Designing a minibinder for an HTH domain-containing protein from Weissella

Target sequence: MSEETLTEQLEQLVAMLPEGAEKPVSIADVATQLNTNKRTITAWVAFLINHKGVPIGSRRSTPSGYYLITSDEERNNAIAPLTAQALEELKRAEKLRSIDLHTWRNNFNDNKKSNHRRAIEHA

Starting minibinder: EKLITLNDIDDMIDNGDSDEDIIEAMKKFLKENFSDEAYKKMVSLLEEAAEILSEISPEDEAADKLYHDFVLLVLEFDDKGYYKNQ

Predicted complex (target, then binder):
Amino acid sequence: MSEETLTEQLEQLVAMLPEGAEKPVSIADVATQLNTNKRTITAWVAFLINHKGVPIGSRRSTPSGYYLITSDEERNNAIAPLTAQALEELKRAEKLRSIDLHTWRNNFNDNKKSNHRRAIEHA
Amino acid sequence: EKLITLNDIDDMIDNGDSDEDIIEAMKKFLKENFSDEAYKKMVSLLEEAAEILSEISPEDEAADKLYHDFVLLVLEFDDKGYYKNQ
Repeated sequence: MSEETLTEQLEQLVAMLPEGAEKPVSIADVATQLNTNKRTITAWVAFLINHKGVPIGSRRSTPSGYYLITSDEERNNAIAPLTAQALEELKRAEKLRSIDLHTWRNNFNDNKKSNHRRAIEHA
Repeated sequence: EKLITLNDIDDMIDNGDSDEDIIEAMKKFLKENFSDEAYKKMVSLLEEAAEILSEISPEDEAADKLYHDFVLLVLEFDDKGYYKNQ
């Protein structure tokens, strides 16, 4: 019962996805139809992409929502924002990896003193 | 004795229930739907995720992130056949 229920809901989600980005289905409509919530739908989409290989794109502009990717153009448009977000996260992680935990306050305090002195001298 | 649903847990997040109460509801959901062996493993992973997220996330974002990871955990174990009714 429970396995078939989740499997049936995931199959229904995929069946709701239109082909192409022109008329995506809104996350609110999907959540309502499947008697669930937006947080759950977001997680289900992630699972379908990562573990089931379903080519789900997300359109952010109006009309916003989910669709099945049907062309290289749509694939590239779906990937680009994910890649940009991932790059910013990687940049942040690399910065955190490189920060000297023993000296960072010295650098922060030196910049603070320099900026404070500059402001006082020009006041 | 009412069975806990994912919608019940989502409602608790929207209502601003404590993280402790939300985690206990998640554990109840796991206990009700998975074998005892899977339950023990899933609770261990859930508690680890909750601890990490409480340390690194703003308080108002931690529950949302934990819920997302929780649902993925449920789906992964269900996909591998650990649901009770299998």

Every structure and every effect on binding described here comes from computation, not from experiment.

Step 1. Bottom line on N7T with I13T: much poorer predicted binding than the starting design. Both positions lie in the binder's first helix. Asn7 hydrogen-bonds to Asn37 and the backbone of Asn35 in a target loop, while Ile13 rests against the target's Arg39. With the threonines in place, no reliable complex emerges. Threonine may be too short for either job, but the replacements come together, so neither can be blamed alone. The starting design remains the running best.

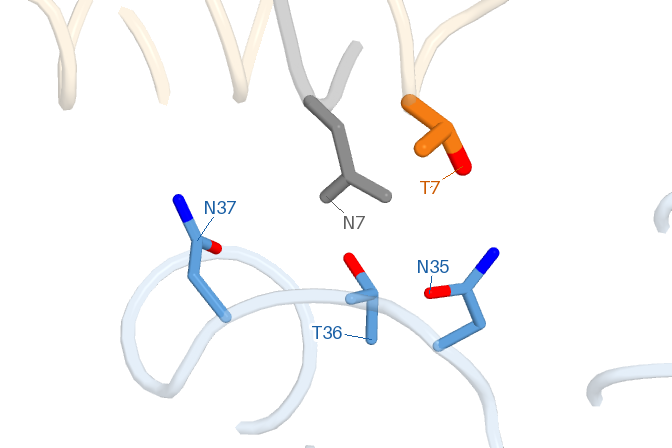
N7T near the target's Asn35, Thr36 and Asn37, with the old side chain in gray, the new one in orange and target residues in blue. Each close-up shows one of several predicted models, with close polar atoms joined by dashes; the text goes by what most predictions agree on, which may be fewer bonds.

Step 2. Should D10N be made, recognition of the target is predicted to improve. Asp10, in the first helix, lies against the target's Asn37 and forms a salt bridge with its Arg39. Asn10 keeps the former contact and hydrogen-bonds to the arginine instead. The binder's Asp14 and Asp64 already pair with Arg39, so a neutral amide may ease the crowding of negative charge. Elsewhere, the binder's Glu76 gains contact with the target's Phe47, while its Tyr67 loses a hydrogen bond to Asn37 and its Gln86 stops packing on Glu3. D10N is carried forward in the new running best.

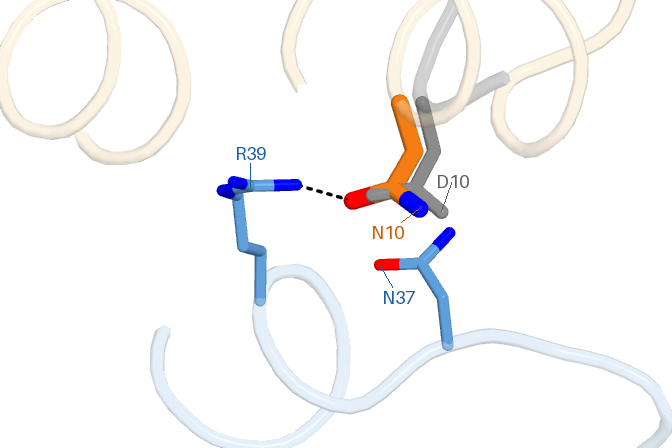
D10N beside the target's Asn37 and Arg39.

Step 3. Mutant E48Q; target binding is predicted to be essentially preserved. Position 48, in the binder's third helix, makes no lasting contact with the target as either glutamate or glutamine. Removing a charge away from the interface seems to matter little, and the running best stands.

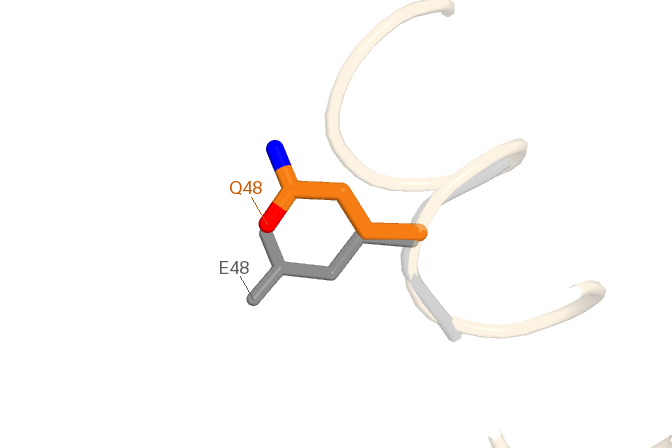
E48Q, with no target residue close enough to be drawn.

Step 4. Here is the call for K28R: predicted binding is about flat. Neither lysine nor arginine at this position in the binder's second helix engages the target consistently. The positive charge is conserved and there is no contact to gain or lose. Lys28 stays.

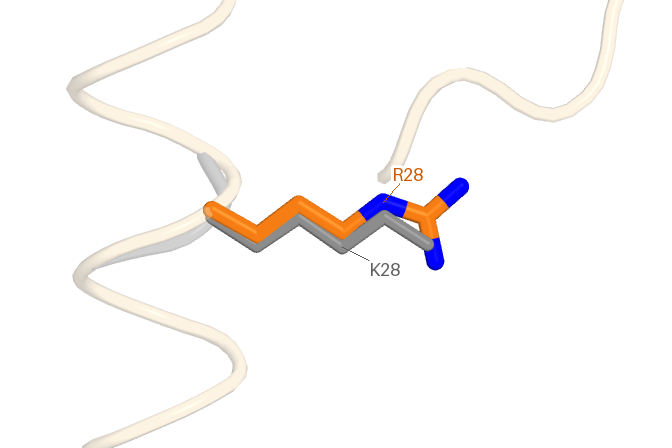
K28R, with no target residue near enough to appear.

Step 5. Y67T in the binder is expected to lower affinity for the target sharply. Tyr67, in the fourth helix, packs against the target's Arg39 and Thr40 and hydrogen-bonds to Thr40. The threonine variant has no dependable bound arrangement. Threonine also carries a hydroxyl, but it lacks the reach and broad face of the ring, which probably explains the loss. The running best keeps Tyr67.

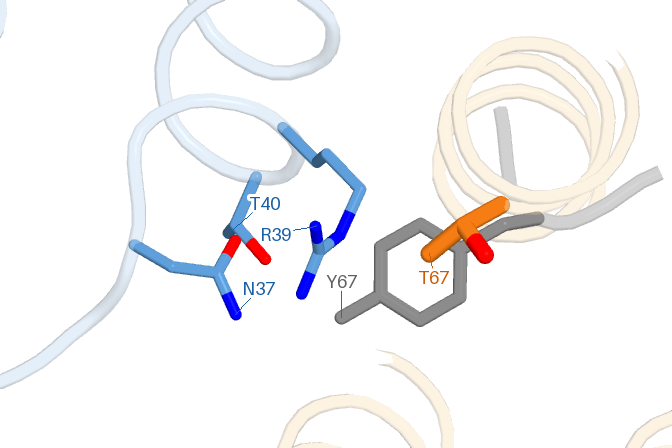
Y67T near the target's Asn37, Arg39 and Thr40.

Step 6. Bottom line on Y67F: predicted binding is largely unaffected. Phenylalanine still packs against the target's Arg39 and Thr40, although without a hydroxyl it gives up the hydrogen bond to Thr40. Read alongside step 5, this suggests that the aromatic ring does the important work and the hydroxyl is dispensable. With no gain on offer, the running best is unchanged.

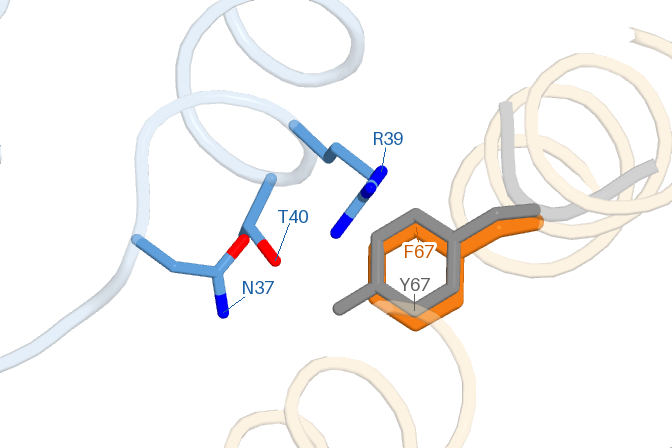
Y67F near the target's Asn37, Arg39 and Thr40.

Step 7. Should E76N be made, recognition of the target is predicted to deteriorate severely. Glu76, in the fourth helix, lies against the target's Phe47 and His51 and hydrogen-bonds to the histidine. With asparagine, the binder cannot be placed on the target with confidence. The new side chain is both shorter and uncharged, so lost reach, lost charge or both may be responsible. Glu76 is retained.

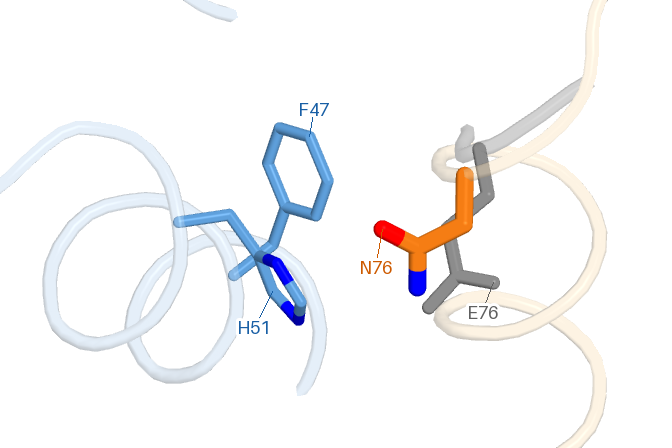
E76N beside the target's Phe47 and His51.

Step 8. Mutant Y67T with D79W; predicted target binding is greatly diminished. The pair removes the ring that packs on the target's Arg39 and Thr40, along with the fourth-helix aspartate that touches its Phe47 and forms a salt bridge with its Lys52. No trustworthy complex results. Because Y67T does similar damage alone, this step says little about tryptophan at position 79. Neither replacement is kept.

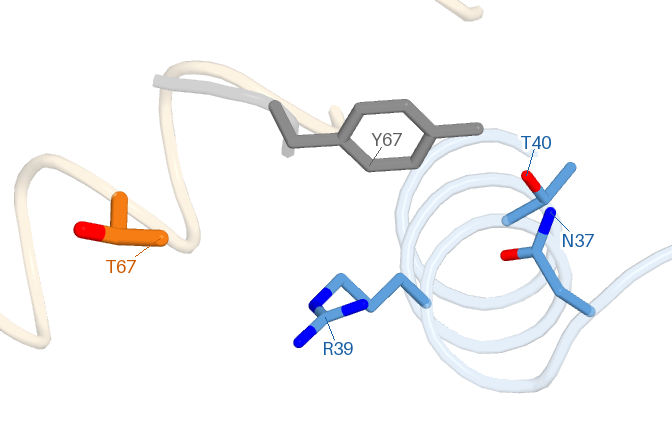
Y67T near the target's Asn37, Arg39 and Thr40, with the variant laid onto the earlier design's pose.

Step 9. Here is the call for V71L: predicted binding is far down. Val71, in the fourth helix, sits against the target's Ala43. Leucine keeps that contact and also reaches the target's Thr40, but the binder's Tyr67 loses its own packing on Thr40. A plausible reading is that space is tight and the longer side chain intrudes on the ring's place. A new contact need not be a net gain, and Val71 stays.

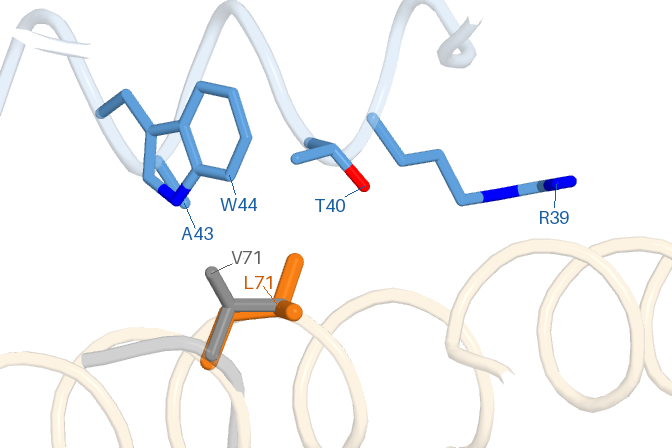
V71L among the target's Arg39, Thr40, Ala43 and Trp44.

Step 10. L75P in the binder is expected to lower affinity for the target drastically. Leu75 meets a hydrophobic patch formed by the target's Leu6, Trp44 and Phe47. The proline variant yields no convincing complex. Proline offers less nonpolar reach and lacks the backbone NH that a helix needs, so it probably both vacates the patch and distorts the fourth helix. The running best stands.

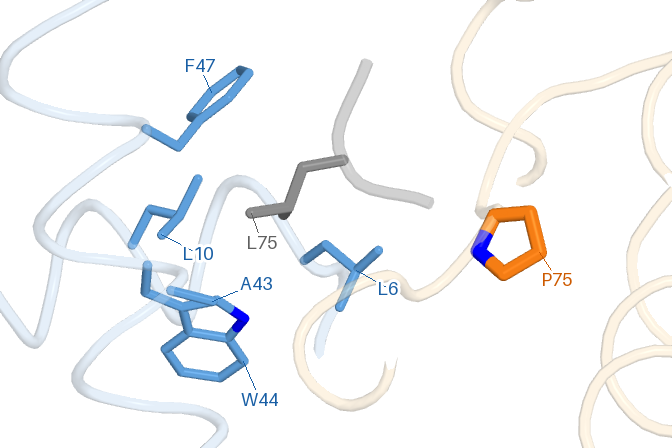
L75P near the target's Leu6, Leu10, Ala43, Trp44 and Phe47, with the variant superimposed on the earlier design's pose.

Step 11. Bottom line on I13D with H68L: much poorer predicted binding. Asp13 exchanges isoleucine's packing on the target's Arg39 for a salt bridge, but the binder's Asp14 loses its bridge to that arginine. In the fourth helix, His68 touches the target's Thr42 and Ala43, whereas Leu68 touches only Ala43. The binder's Tyr67 also stops packing on Thr40, though its Asn7 gains a hydrogen bond to the backbone of Asn37. Acids competing for Arg39 would fit the lesson of step 2, but the two replacements cannot be separated here. Both are dropped.

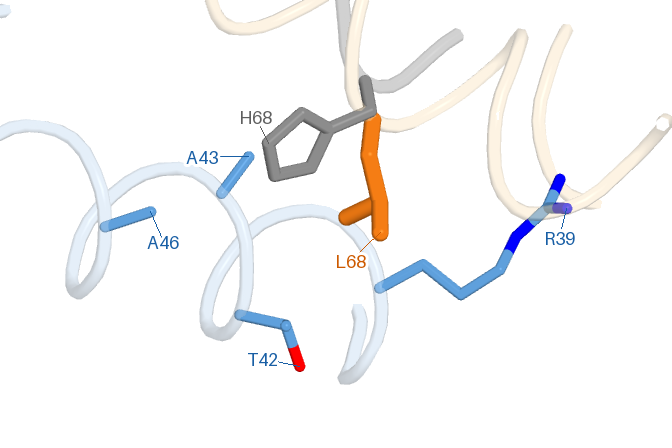
H68L near the target's Arg39, Thr42, Ala43 and Ala46.

Step 12. Should L75I be made, recognition of the target is predicted to deteriorate. Isoleucine holds on to the target's Trp44 and Phe47 but no longer reaches its Leu6. It has the same volume as leucine and branches closer to the backbone, so shape appears to matter at this patch as well as hydrophobicity. The cost is clear, though smaller than with proline, and Leu75 remains.

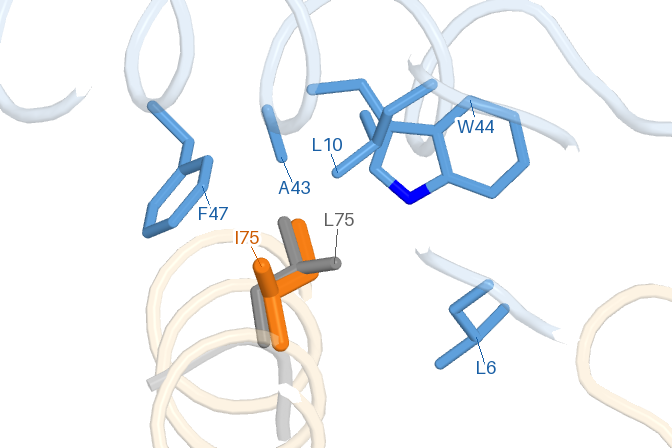
L75I near the target's Leu6, Leu10, Ala43, Trp44 and Phe47.

Step 13. Mutant D78A with Y83M; predicted target binding is enhanced. Asp78, in the fourth helix, packs on the target's Leu6, while Ala78 only grazes Glu3 and Leu6. In the binder's closing loop, Tyr83 merely brushes Leu6, whereas Met83 settles against the target's Met1, Ser2, Glu3 and Leu6. The target's Met1 also gains packing from the binder's Phe29 and a backbone hydrogen bond from its Asn33, although Leu75 loses touch with the target's Leu6. Flexible methionine may fit the target's N-terminus better, and alanine may relieve repulsion from Glu3, but neither is tested alone. Both enter the new running best.

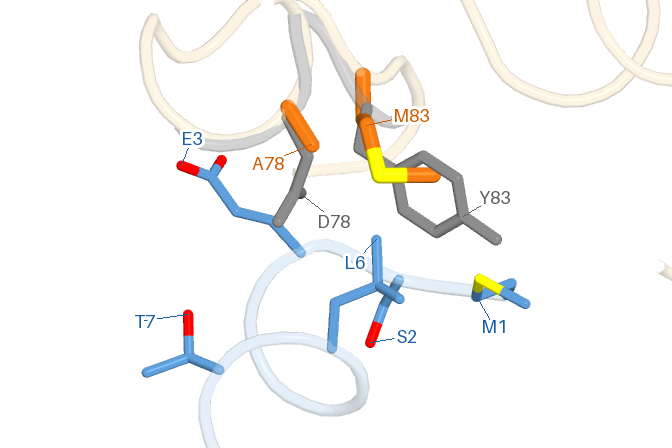
Y83M and D78A near the target's Met1, Ser2, Glu3, Leu6 and Thr7.

Step 14. Here is the call for L6S with I13Y: predicted binding is steeply down. In the running best, the binder's own Leu6, in the first helix, packs on the target's Met1, and Ile13 packs on its Arg39. The variant has no reliable docked structure. Small, polar serine may forfeit the contact with methionine, and tyrosine may be too bulky beside the arginine; either could account for the result. Neither is carried forward.

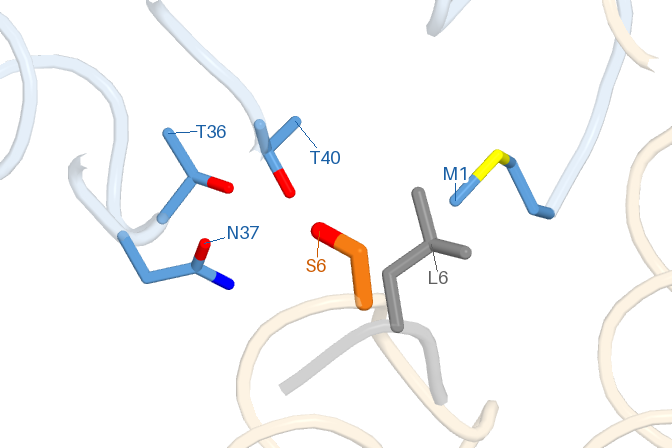
L6S near the target's Met1, Thr36, Asn37 and Thr40, with the variant laid onto the earlier design's pose.

Step 15. L6K with D64T in the binder is expected to lower affinity for the target greatly. Lysine puts a charge where the binder's Leu6 meets the target's nonpolar Met1, and threonine removes the fourth-helix salt bridge from Asp64 to the target's Arg39. Again, no credible complex is found. Both changes are plausible liabilities, and their shares are unknown. The running best is unchanged.

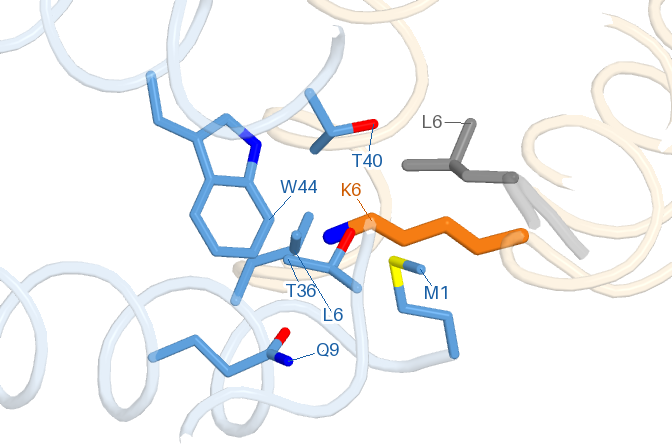
L6K near the target's Met1, Leu6, Gln9, Thr36, Thr40 and Trp44, with the variant superimposed on the earlier design's pose.

Step 16. Bottom line on H68I: predicted binding is essentially unaffected. Isoleucine packs on the target's Thr42 and Ala43 just as histidine does. The binder's Tyr67 regains its hydrogen bond to Asn37, and its Leu72 adds contacts with Ala43 and Ala46, without a net benefit. Position 68 apparently needs no imidazole. This hints that I13D is the larger problem in step 11, although leucine and isoleucine need not behave alike. His68 stays.

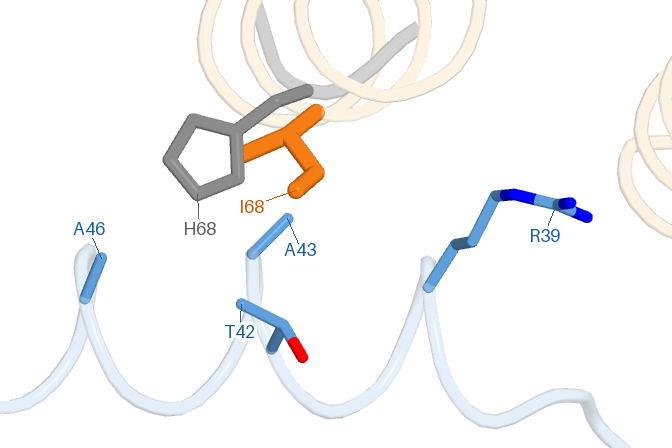
H68I near the target's Arg39, Thr42, Ala43 and Ala46.

Step 17. Should D64I and A78V be made, recognition of the target is predicted to deteriorate. Ile64 packs on the target's Arg39 but cannot form Asp64's salt bridge. Val78 presses on the target's Glu3 and Leu6, which alanine only skims. The binder's Leu72 gains contact with Ala43, but its Ile13, Tyr67 and Glu76 lose their packing on Arg39, Thr40 and Phe47, respectively. The missing charge pair is a reasonable suspect, yet the larger valine could also shift the helix. Both replacements are set aside.

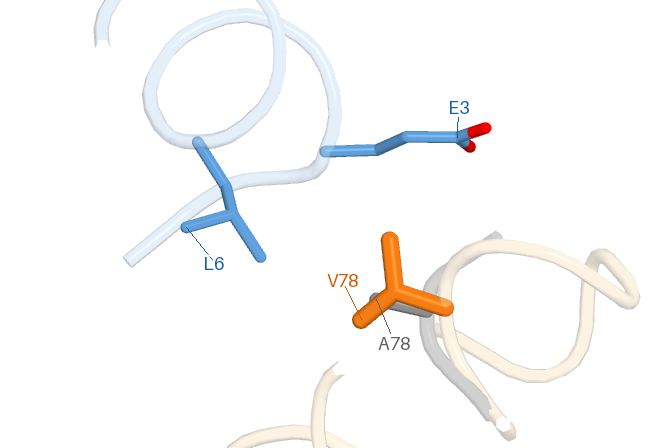
A78V beside the target's Glu3 and Leu6.

Step 18. Mutant L72I; predicted target binding is roughly preserved. Leu72, in the fourth helix, lies against the target's Phe47. Isoleucine keeps that contact and adds Ala43, while the binder's Glu76 loses its packing on Phe47, and these shifts may offset each other. The same exchange that hurts at position 75 is tolerated one turn away. The running best keeps Leu72.

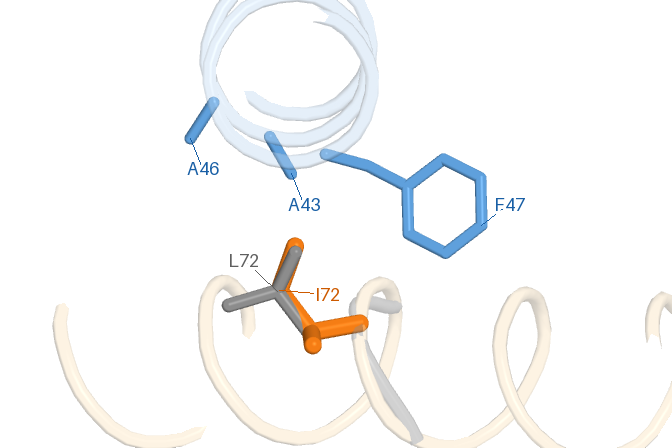
L72I near the target's Ala43, Ala46 and Phe47.

Step 19. Here is the call for D79E: predicted binding is about flat. Glutamate maintains the salt bridge with the target's Lys52 but gives up aspartate's packing on Phe47. With the charge pair intact, that packing seems expendable, and either acid appears to serve. Asp79 is retained.

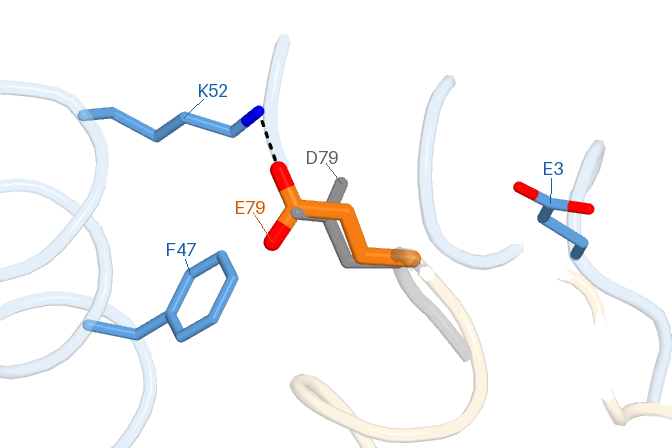
D79E near the target's Glu3, Phe47 and Lys52.

The best design overall is the one from step 13, carrying D10N, D78A and Y83M. Its modelled interface is confident, and it is predicted to bind far better than the starting design.

Final sequence: EKLITLNDINDMIDNGDSDEDIIEAMKKFLKENFSDEAYKKMVSLLEEAAEILSEISPEDEAADKLYHDFVLLVLEFADKGYMKNQ

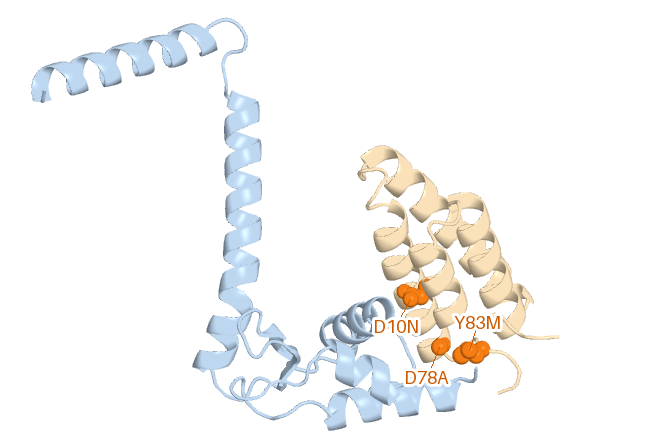
The whole final complex, with the target in pale blue, the binder in pale orange and the side chains that differ from the start as orange spheres.

What does this target want from a binder? The predictions favor a closely fitted fourth helix: an aromatic ring at position 67 against the target's Arg39 and Thr40, a compact valine at 71 against Ala43, and leucine at 75 against Trp44 and Phe47. They also favor glutamate at 76, reaching the target's His51, and accept either acid at 79 opposite Lys52. Positions 68 and 72 each tolerate isoleucine, and conservative changes at 28 and 48, away from the interface, make little difference.

Around the target's Arg39, the predictions favor a mixed setting, with neutral Asn10 beside the salt bridges from Asp14 and Asp64. At the target's N-terminus, they favor Ala78 and Met83 as a pair. The binder's Leu6, Asn7, Ile13 and Asp64 are prudent to keep, although they are only ever replaced in pairs of changes. The things to avoid are a small side chain at 67, a longer one at 71, proline or isoleucine at 75, asparagine at 76 and, more tentatively, further negative charge crowded around the target's Arg39.